Substitutions in a nanobody designed against ComJ

The target is competence protein J (ComJ) from Pseudomonadota: MATTVGLEVSYGQLAVFASSLKQPFNDWTDQHVSQGFAWRPGSVSFRTMVEAGRHSIEIDVANHVGAIHADVVRVIEVPFESPADGAVEVGSIAETVPLSLPPGSFLLRCEFLQPAGGAGERVRLTFAKKDAPRFAVVRADPELSASGELLTTAQPAPG

The starting nanobody, numbered sequentially along its chain: DVQLVESGGGLVNPGGSLRLSCAASGRTISNYAMGWFRQAPGKEREFVVAILSDGTTYDAVSLEGRFTISRDNAKNTVYLQINSLRPEDTAVYYCASARYDLYGFSSASKMYDYWGQGTLVTVSS

Modelled complex:
Amino acid sequence: MATTVGLEVSYGQLAVFASSLKQPFNDWTDQHVSQGFAWRPGSVSFRTMVEAGRHSIEIDVANHVGAIHADVVRVIEVPFESPADGAVEVGSIAETVPLSLPPGSFLLRCEFLQPAGGAGERVRLTFAKKDAPRFAVVRADPELSASGELLTTAQPAPG
Amino acid sequence: DVQLVESGGGLVNPGGSLRLSCAASGRTISNYAMGWFRQAPGKEREFVVAILSDGTTYDAVSLEGRFTISRDNAKNTVYLQINSLRPEDTAVYYCASARYDLYGFSSASKMYDYWGQGTLVTVSS
Repeated sequence: MATTVGLEVSYGQLAVFASSLKQPFNDWTDQHVSQGFAWRPGSVSFRTMVEAGRHSIEIDVANHVGAIHADVVRVIEVPFESPADGAVEVGSIAETVPLSLPPGSFLLRCEFLQPAGGAGERVRLTFAKKDAPRFAVVRADPELSASGELLTTAQPAPG
Repeated sequence: DVQLVESGGGLVNPGGSLRLSCAASGRTISNYAMGWFRQAPGKEREFVVAILSDGTTYDAVSLEGRFTISRDNAKNTVYLQINSLRPEDTAVYYCASARYDLYGFSSASKMYDYWGQGTLVTVSS
């Protein structure tokens, strides 16, 4: 199922998390900032290309991730375990949108696309059911400095 | 041209208290995230506390609530209150400022663009 949602992002981050989490956002260390994401079971936060602004988020649930298009400037992949009730949120600190996923393990691919001439920021989230979950910075931009060893744990942000 | 000047460091006995000050110029502190970090000899700089523009505060859980940040907007000054001082609190304490609010990023030193020179706190053993 593919949908597109508009969100106002603030505080430089976009999150995907299980709706049941009481403290759904993550506390970022310097390593998290450098690698572009902060992840723990049930919650991932992705560093956005800009600190704030309107984002168009395309969300798709698929069997496999596809080819990475030339207009994509950052690609991060993480494991994501969808809860038994399938209740997930996508959003920013100020605003979230509910998403219903089949339960189970996914590879979550987050793609940041190059904005077209003054148009808002564009993000694509793909939940791939049959791809092997992994942590990867598949495509980095100059704001990231992932040195090969990724930090794959995070503490919840206070809240 | 932002400047942050820490003061108030010194030698204190264990169990004592100390208040550090950070006077800012070139930036109105009520519009920015402000934070305190510390660095003990031979160790990496570590996050202590931060205050966001809306007054929300965050502190390092490992410090057990002994460190409290506050600010006086009229004086453009941020304070660090340190209570129940221990020898392991001996460090250079740095004030820092970020160019925007840092919800979730407050402990990431890379997100702060201006830093003071630091003030030394020594807790006698």

All structures here are computer models, and the effects on binding are predicted from them rather than measured.

Problem 1. In the binder's CDR3, Gly104 forms a backbone hydrogen bond with target Trp28, while Lys110 holds target Asp30 and hydrogen-bonds to Ser34. What consequence do G104N and K110L together have for binding?

Solution. Predicted binding becomes much stronger, and this variant becomes the incumbent, the best design so far. Asn104 keeps the Trp28 bond, hydrogen-bonds to target Gln13 and the Asn26 backbone, and touches Ala157. Leu110 keeps Asp30 and trades Ser34 for target Val33, while binder Tyr103 loses a bond to Gln13. The new amide probably suits this polar patch, but the two substitutions share the credit.

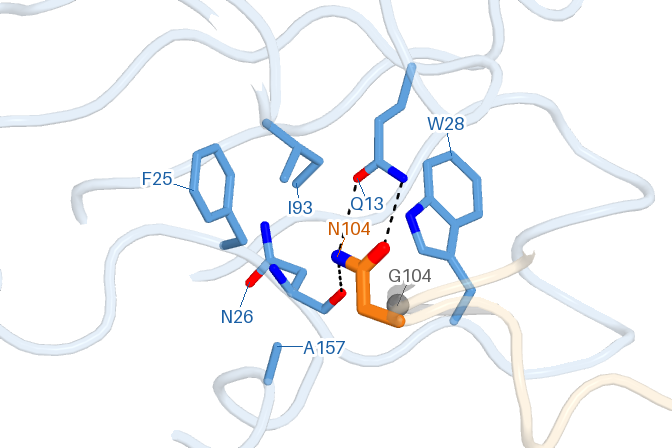
G104N among target Gln13, Asn26, Trp28 and Ala157, with the old residue gray, the new one orange and the target blue. Each close-up shows one of several predicted models, with close polar atoms joined by dashes; some don't hold up in repeat predictions, and the text doesn't count them.

Problem 2. Binder Ser109, in CDR3, hydrogen-bonds to target Asp30 through both backbone and side chain. Would S109I bind better or worse than the incumbent?

Solution. Far worse, by prediction, with no reliable bound arrangement. Isoleucine likely puts a branched, nonpolar group where the carboxylate had a hydroxyl partner.

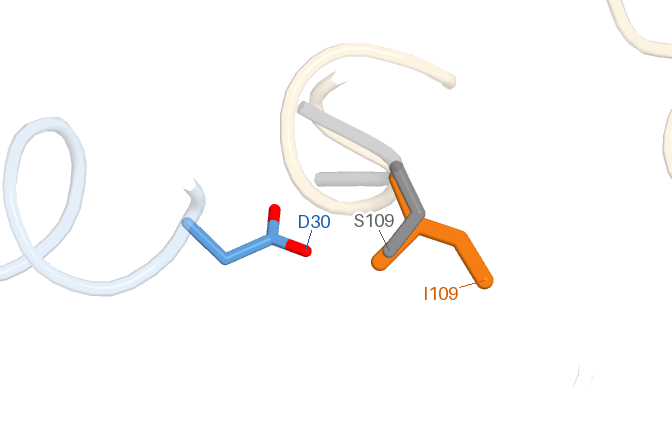
S109I beside target Asp30.

Problem 3. Binder Asn104 bonds to target Gln13, Asn26 and Trp28, and its neighbor Phe105 lies against target Gly12, Gln13, Trp28, Val33 and Arg47. Is N104L with F105K a neutral change?

Solution. No, it is predicted to be severely detrimental, and the complex cannot be modelled with confidence. Leucine lacks the amide's hydrogen bonds, and lysine brings positive charge to a partly nonpolar site near Arg47. Either could be responsible.

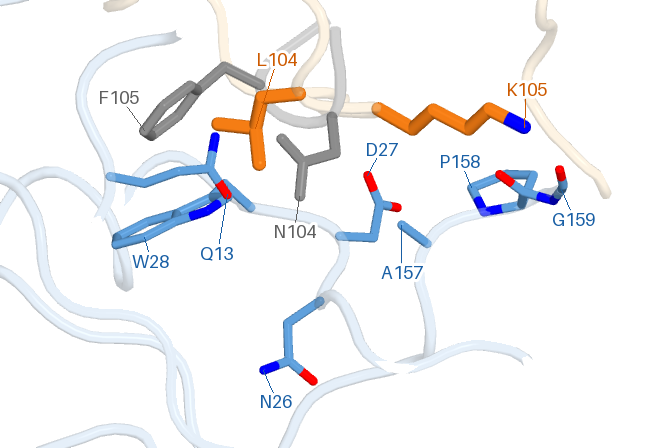
F105K and N104L overlaid on the incumbent's pose, near target Gln13, Asn26, Trp28 and Ala157.

Problem 4. Binder Asn104 has the same polar partners, and Leu110 rests on target Asp30 and Val33, its backbone bonded to Asp30. What do N104I and L110P do to affinity?

Solution. They lower predicted affinity sharply, leaving the binder's placement uncertain. Isoleucine has no polar side-chain group and proline no backbone NH, so hydrogen bonds may fail at either site.

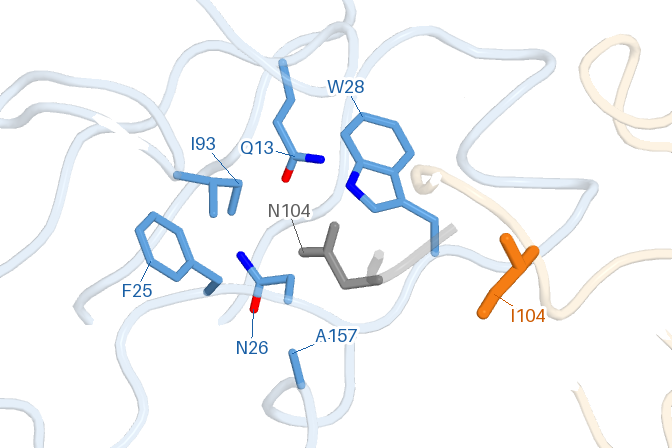
N104I overlaid on the incumbent's pose, among target Gln13, Asn26, Trp28 and Ala157.

Problem 5. Were the binder to carry S109H, replacing the serine bonded to target Asp30, how would it fare against the incumbent?

Solution. Likely far worse; no dependable pose emerges. Histidine can donate a hydrogen bond, but its ring is probably too bulky to do so here.

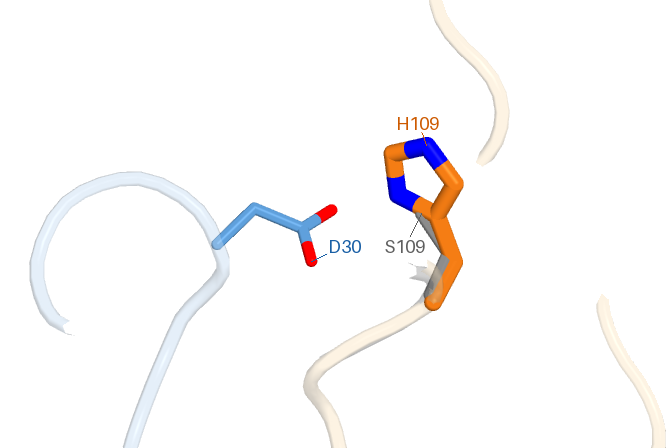
S109H beside target Asp30.

Problem 6. S109N puts an amide in place of the binder hydroxyl that meets target Asp30. What consequence does it have for binding?

Solution. Predicted binding becomes much weaker, without a trustworthy model of the complex. Even a modest polar side chain falls short, suggesting that serine's size and geometry matter.

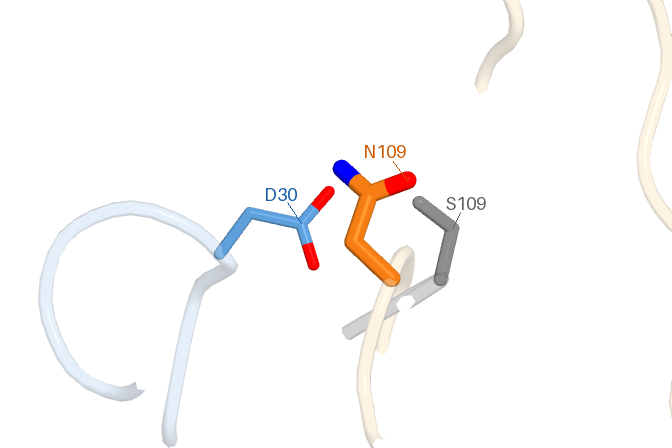
S109N overlaid on the incumbent's pose, beside target Asp30.

Problem 7. In CDR3, binder Asp101 touches target Tyr11, and Phe105 occupies the site around target Trp28 and Val33. Would D101F with F105I bind better or worse than the incumbent?

Solution. The prediction is far worse, with the docking unresolved. A bulky ring at 101 or branching near the backbone at 105 might distort the loop, but this step cannot separate them.

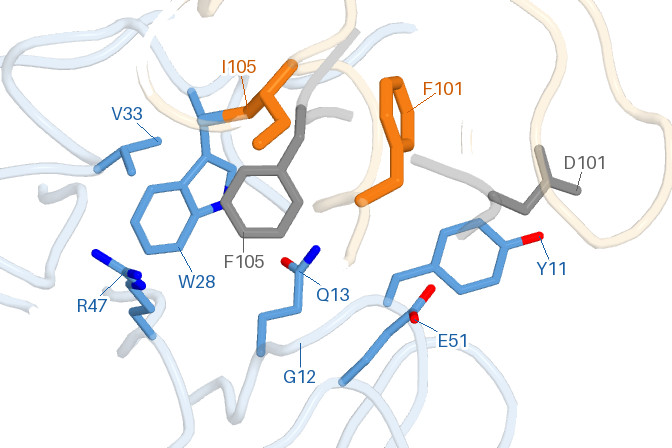
F105I and D101F near target Tyr11, Trp28, Val33 and Arg47.

Problem 8. Binder Phe105 contacts target Gly12, Gln13, Trp28, Val33 and Arg47. Is F105M neutral as far as binding goes?

Solution. No, it is predicted to be highly beneficial, and the variant becomes the incumbent. Met105 retains steady contact only with Trp28, and binder Ser107 loses its bond to the Trp28 backbone, so the contacts do not explain the gain. A flexible, unbranched, nonpolar chain may simply fit with less strain than a rigid ring.

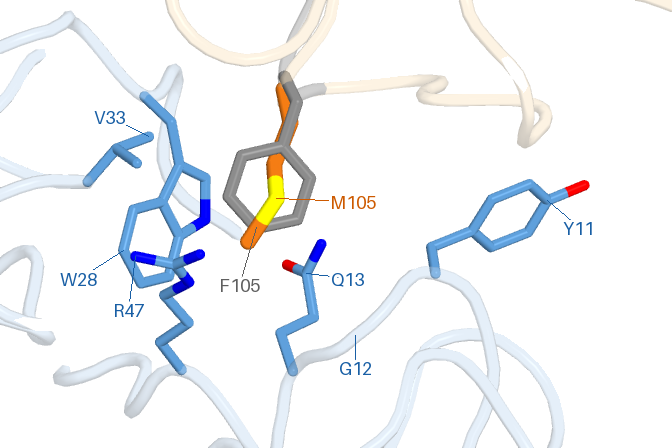
F105M near target Gly12, Gln13, Trp28, Val33 and Arg47.

Problem 9. In CDR3, binder Tyr100 lies against target Glu51, and Asp101 against target Tyr11. What do Y100R and D101Q do to affinity?

Solution. They raise predicted affinity, and both enter the incumbent. Arg100 and Gln101 keep the same partners, although Arg100 also sits near the like charge of target Arg47. Elsewhere, binder Leu52, Tyr58 and Val61 gain contact with target Tyr11, Ala157 and Asp27, respectively. A more positive loop may suit the acidic Glu51, but neither substitution is tested alone.

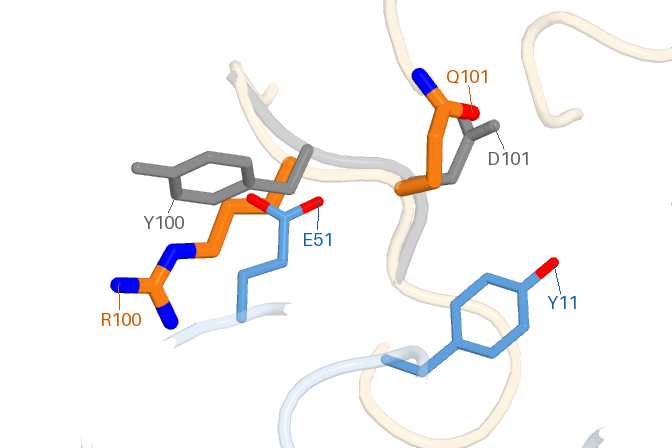
Y100R and D101Q beside target Tyr11 and Glu51.

Problem 10. Binder Tyr58, in CDR2, hydrogen-bonds to target Asp27 and covers Ala157 and Pro158, while Asn104 bonds to target Gln13, Asn26 and Trp28. Were the binder to carry Y58T and N104E, how would it fare?

Solution. Likely far worse than the incumbent, with no convincing bound structure. Threonine probably lacks tyrosine's reach, and glutamate is longer than asparagine and cannot donate a side-chain hydrogen bond. The blame could lie with either.

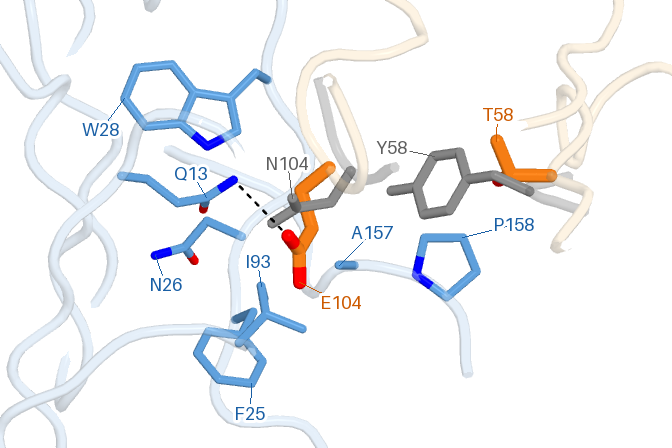
N104E and Y58T near target Gln13, Asn26, Trp28, Ala157 and Pro158.

Problem 11. Binder Arg99, in CDR3, makes no lasting contact with the target. What consequence does R99E have for binding?

Solution. Essentially none is predicted, and the incumbent stays. Glu99 is equally detached, which probably explains why the charge reversal is tolerated. Binder Ala108 gains contact with target Asp30, while binder Leu52 slips off target Tyr11.

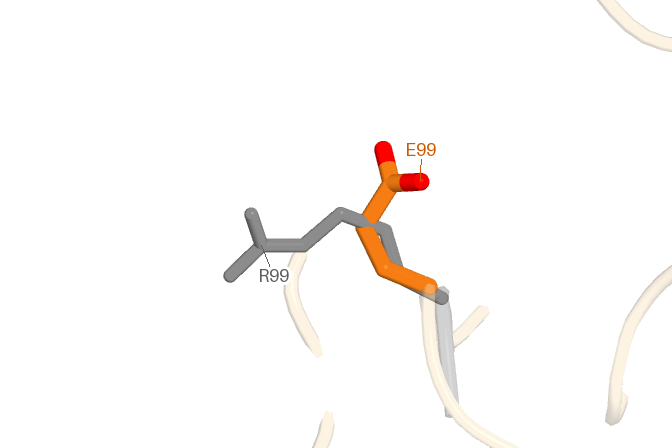
R99E, with no target residue near enough to be drawn.

Problem 12. In CDR2, binder Leu52 touches target Tyr11, and Tyr58 engages target Asp27, Ala157 and Pro158. Would L52I with Y58W bind better or worse than the incumbent?

Solution. Far worse, by prediction. Ile52 loses Tyr11, and Trp58 still covers Ala157 and Pro158 but has no bond to Asp27. Binder Val61 leaves target Asp27 and Gln155, and binder Ala108 loses a backbone bond to target Trp28. Since the previous step loses the Tyr11 contact harmlessly, the missing tyrosine hydroxyl is a plausible cause, though not an isolated one.

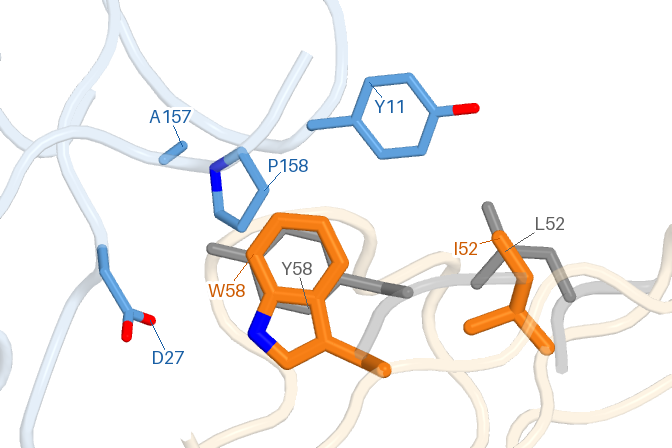
Y58W and L52I near target Tyr11, Asp27, Ala157 and Pro158.

Problem 13. Binder Ser109 still hydrogen-bonds to target Asp30. Is S109K a neutral change?

Solution. No, it is predicted to be very detrimental, and no pose is reliable. A salt bridge is chemically possible, but lysine is probably too long for a partner this close.

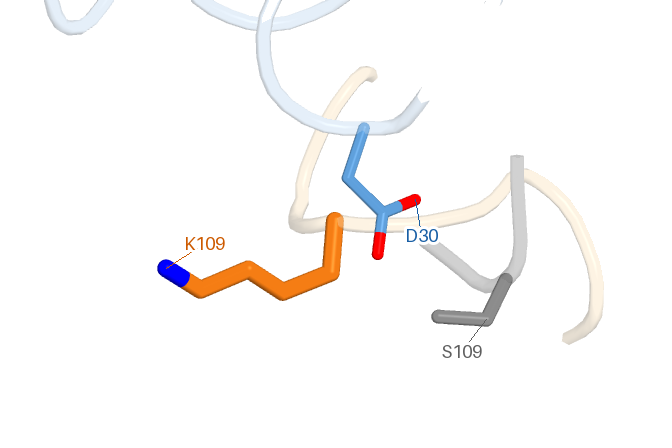
S109K overlaid on the incumbent's pose, beside target Asp30.

Problem 14. S109A removes the binder hydroxyl that bonds to target Asp30. What does it do to affinity?

Solution. It lowers predicted affinity, though less than the larger replacements do. Ala109 keeps only the backbone bond to Asp30. Binder Ala108 gains contact with Asp30, while binder Leu52 loses target Tyr11 and binder Val61 loses target Asp27 and Gln155. Small size apparently preserves the pose, and the hydroxyl adds to the hold.

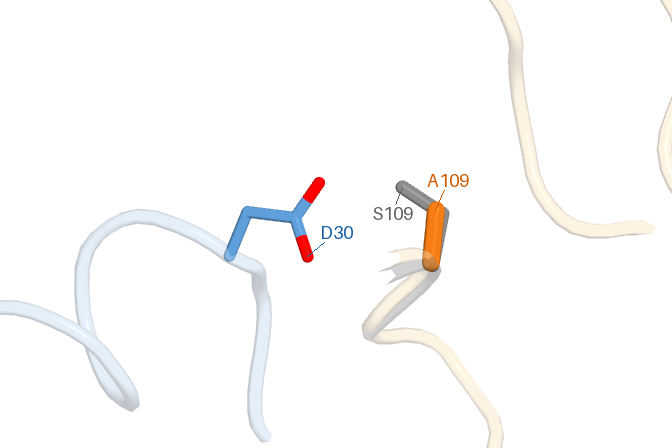
S109A beside target Asp30.

Problem 15. Binder Leu110 rests on target Asp30 and bonds to it through the backbone. Were the binder to carry L110E, how would it fare?

Solution. Likely on par with the incumbent, which is retained. Glu110 keeps those contacts, touches target Val33 and hydrogen-bonds to the side chain and backbone of target Ser34. Repulsion from nearby Asp30 may cancel these gains.

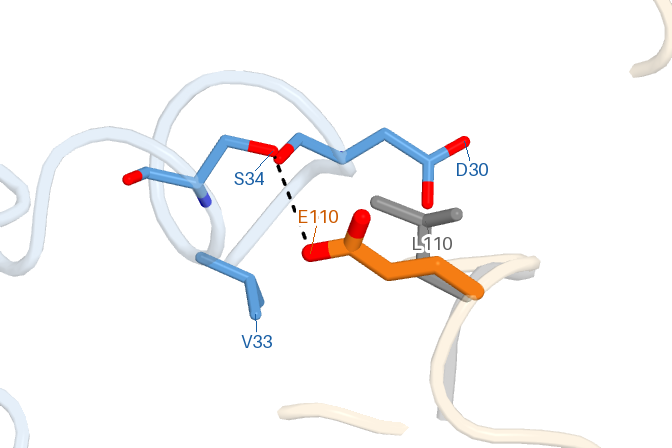
L110E beside target Asp30, Val33 and Ser34.

Problem 16. Binder Asn104 bonds to target Gln13, Asn26 and Trp28, and Leu110 sits on target Asp30. What consequence do N104R and L110I have for binding?

Solution. Predicted binding becomes much weaker, and the binder's position is uncertain. Arginine may overfill the asparagine's site, or isoleucine's branching may disturb the backbone at 110; the two effects are not separated.

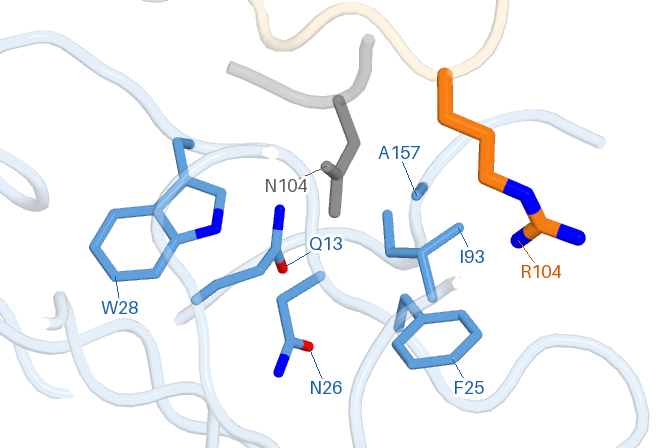
N104R among target Gln13, Asn26, Trp28 and Ala157.

The best design overall comes from step 9 and carries Y100R, D101Q, G104N, F105M and K110L. Its interface is modelled with confidence, and it is predicted to bind far better than the start.

Its sequence: DVQLVESGGGLVNPGGSLRLSCAASGRTISNYAMGWFRQAPGKEREFVVAILSDGTTYDAVSLEGRFTISRDNAKNTVYLQINSLRPEDTAVYYCASARRQLYNMSSASLMYDYWGQGTLVTVSS

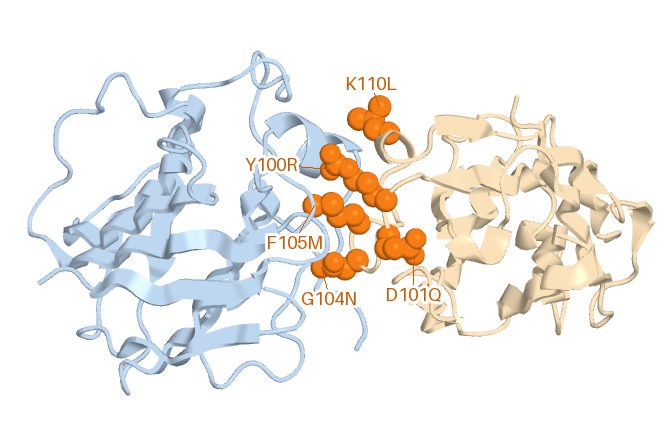
The final complex, with the target pale blue, the binder pale orange and the side chains that differ from the start as orange spheres.

The predictions favor a CDR3 that fits closely along the target from Asn26 to Val33. Binder position 109 is the clearest case: target Asp30 wants serine's small hydroxyl, with alanine worse and every larger residue tried far worse. At 105, flexible methionine against target Trp28 is preferred to phenylalanine. At 104, asparagine links target Gln13, Asn26 and Trp28, and every nonpolar or charged replacement fares badly, although always alongside another substitution.

The models also favor keeping binder Tyr58 between target Asp27 and Pro158, and the pair Arg100 and Gln101 by target Glu51 and Tyr11, again on evidence from paired substitutions. Binder position 110 accepts leucine or glutamate with its backbone bond to Asp30 intact, and position 99 tolerates charge reversal. Avoid bulk at 109, and treat proline or isoleucine at 110 and lysine or isoleucine at 105 as suspect.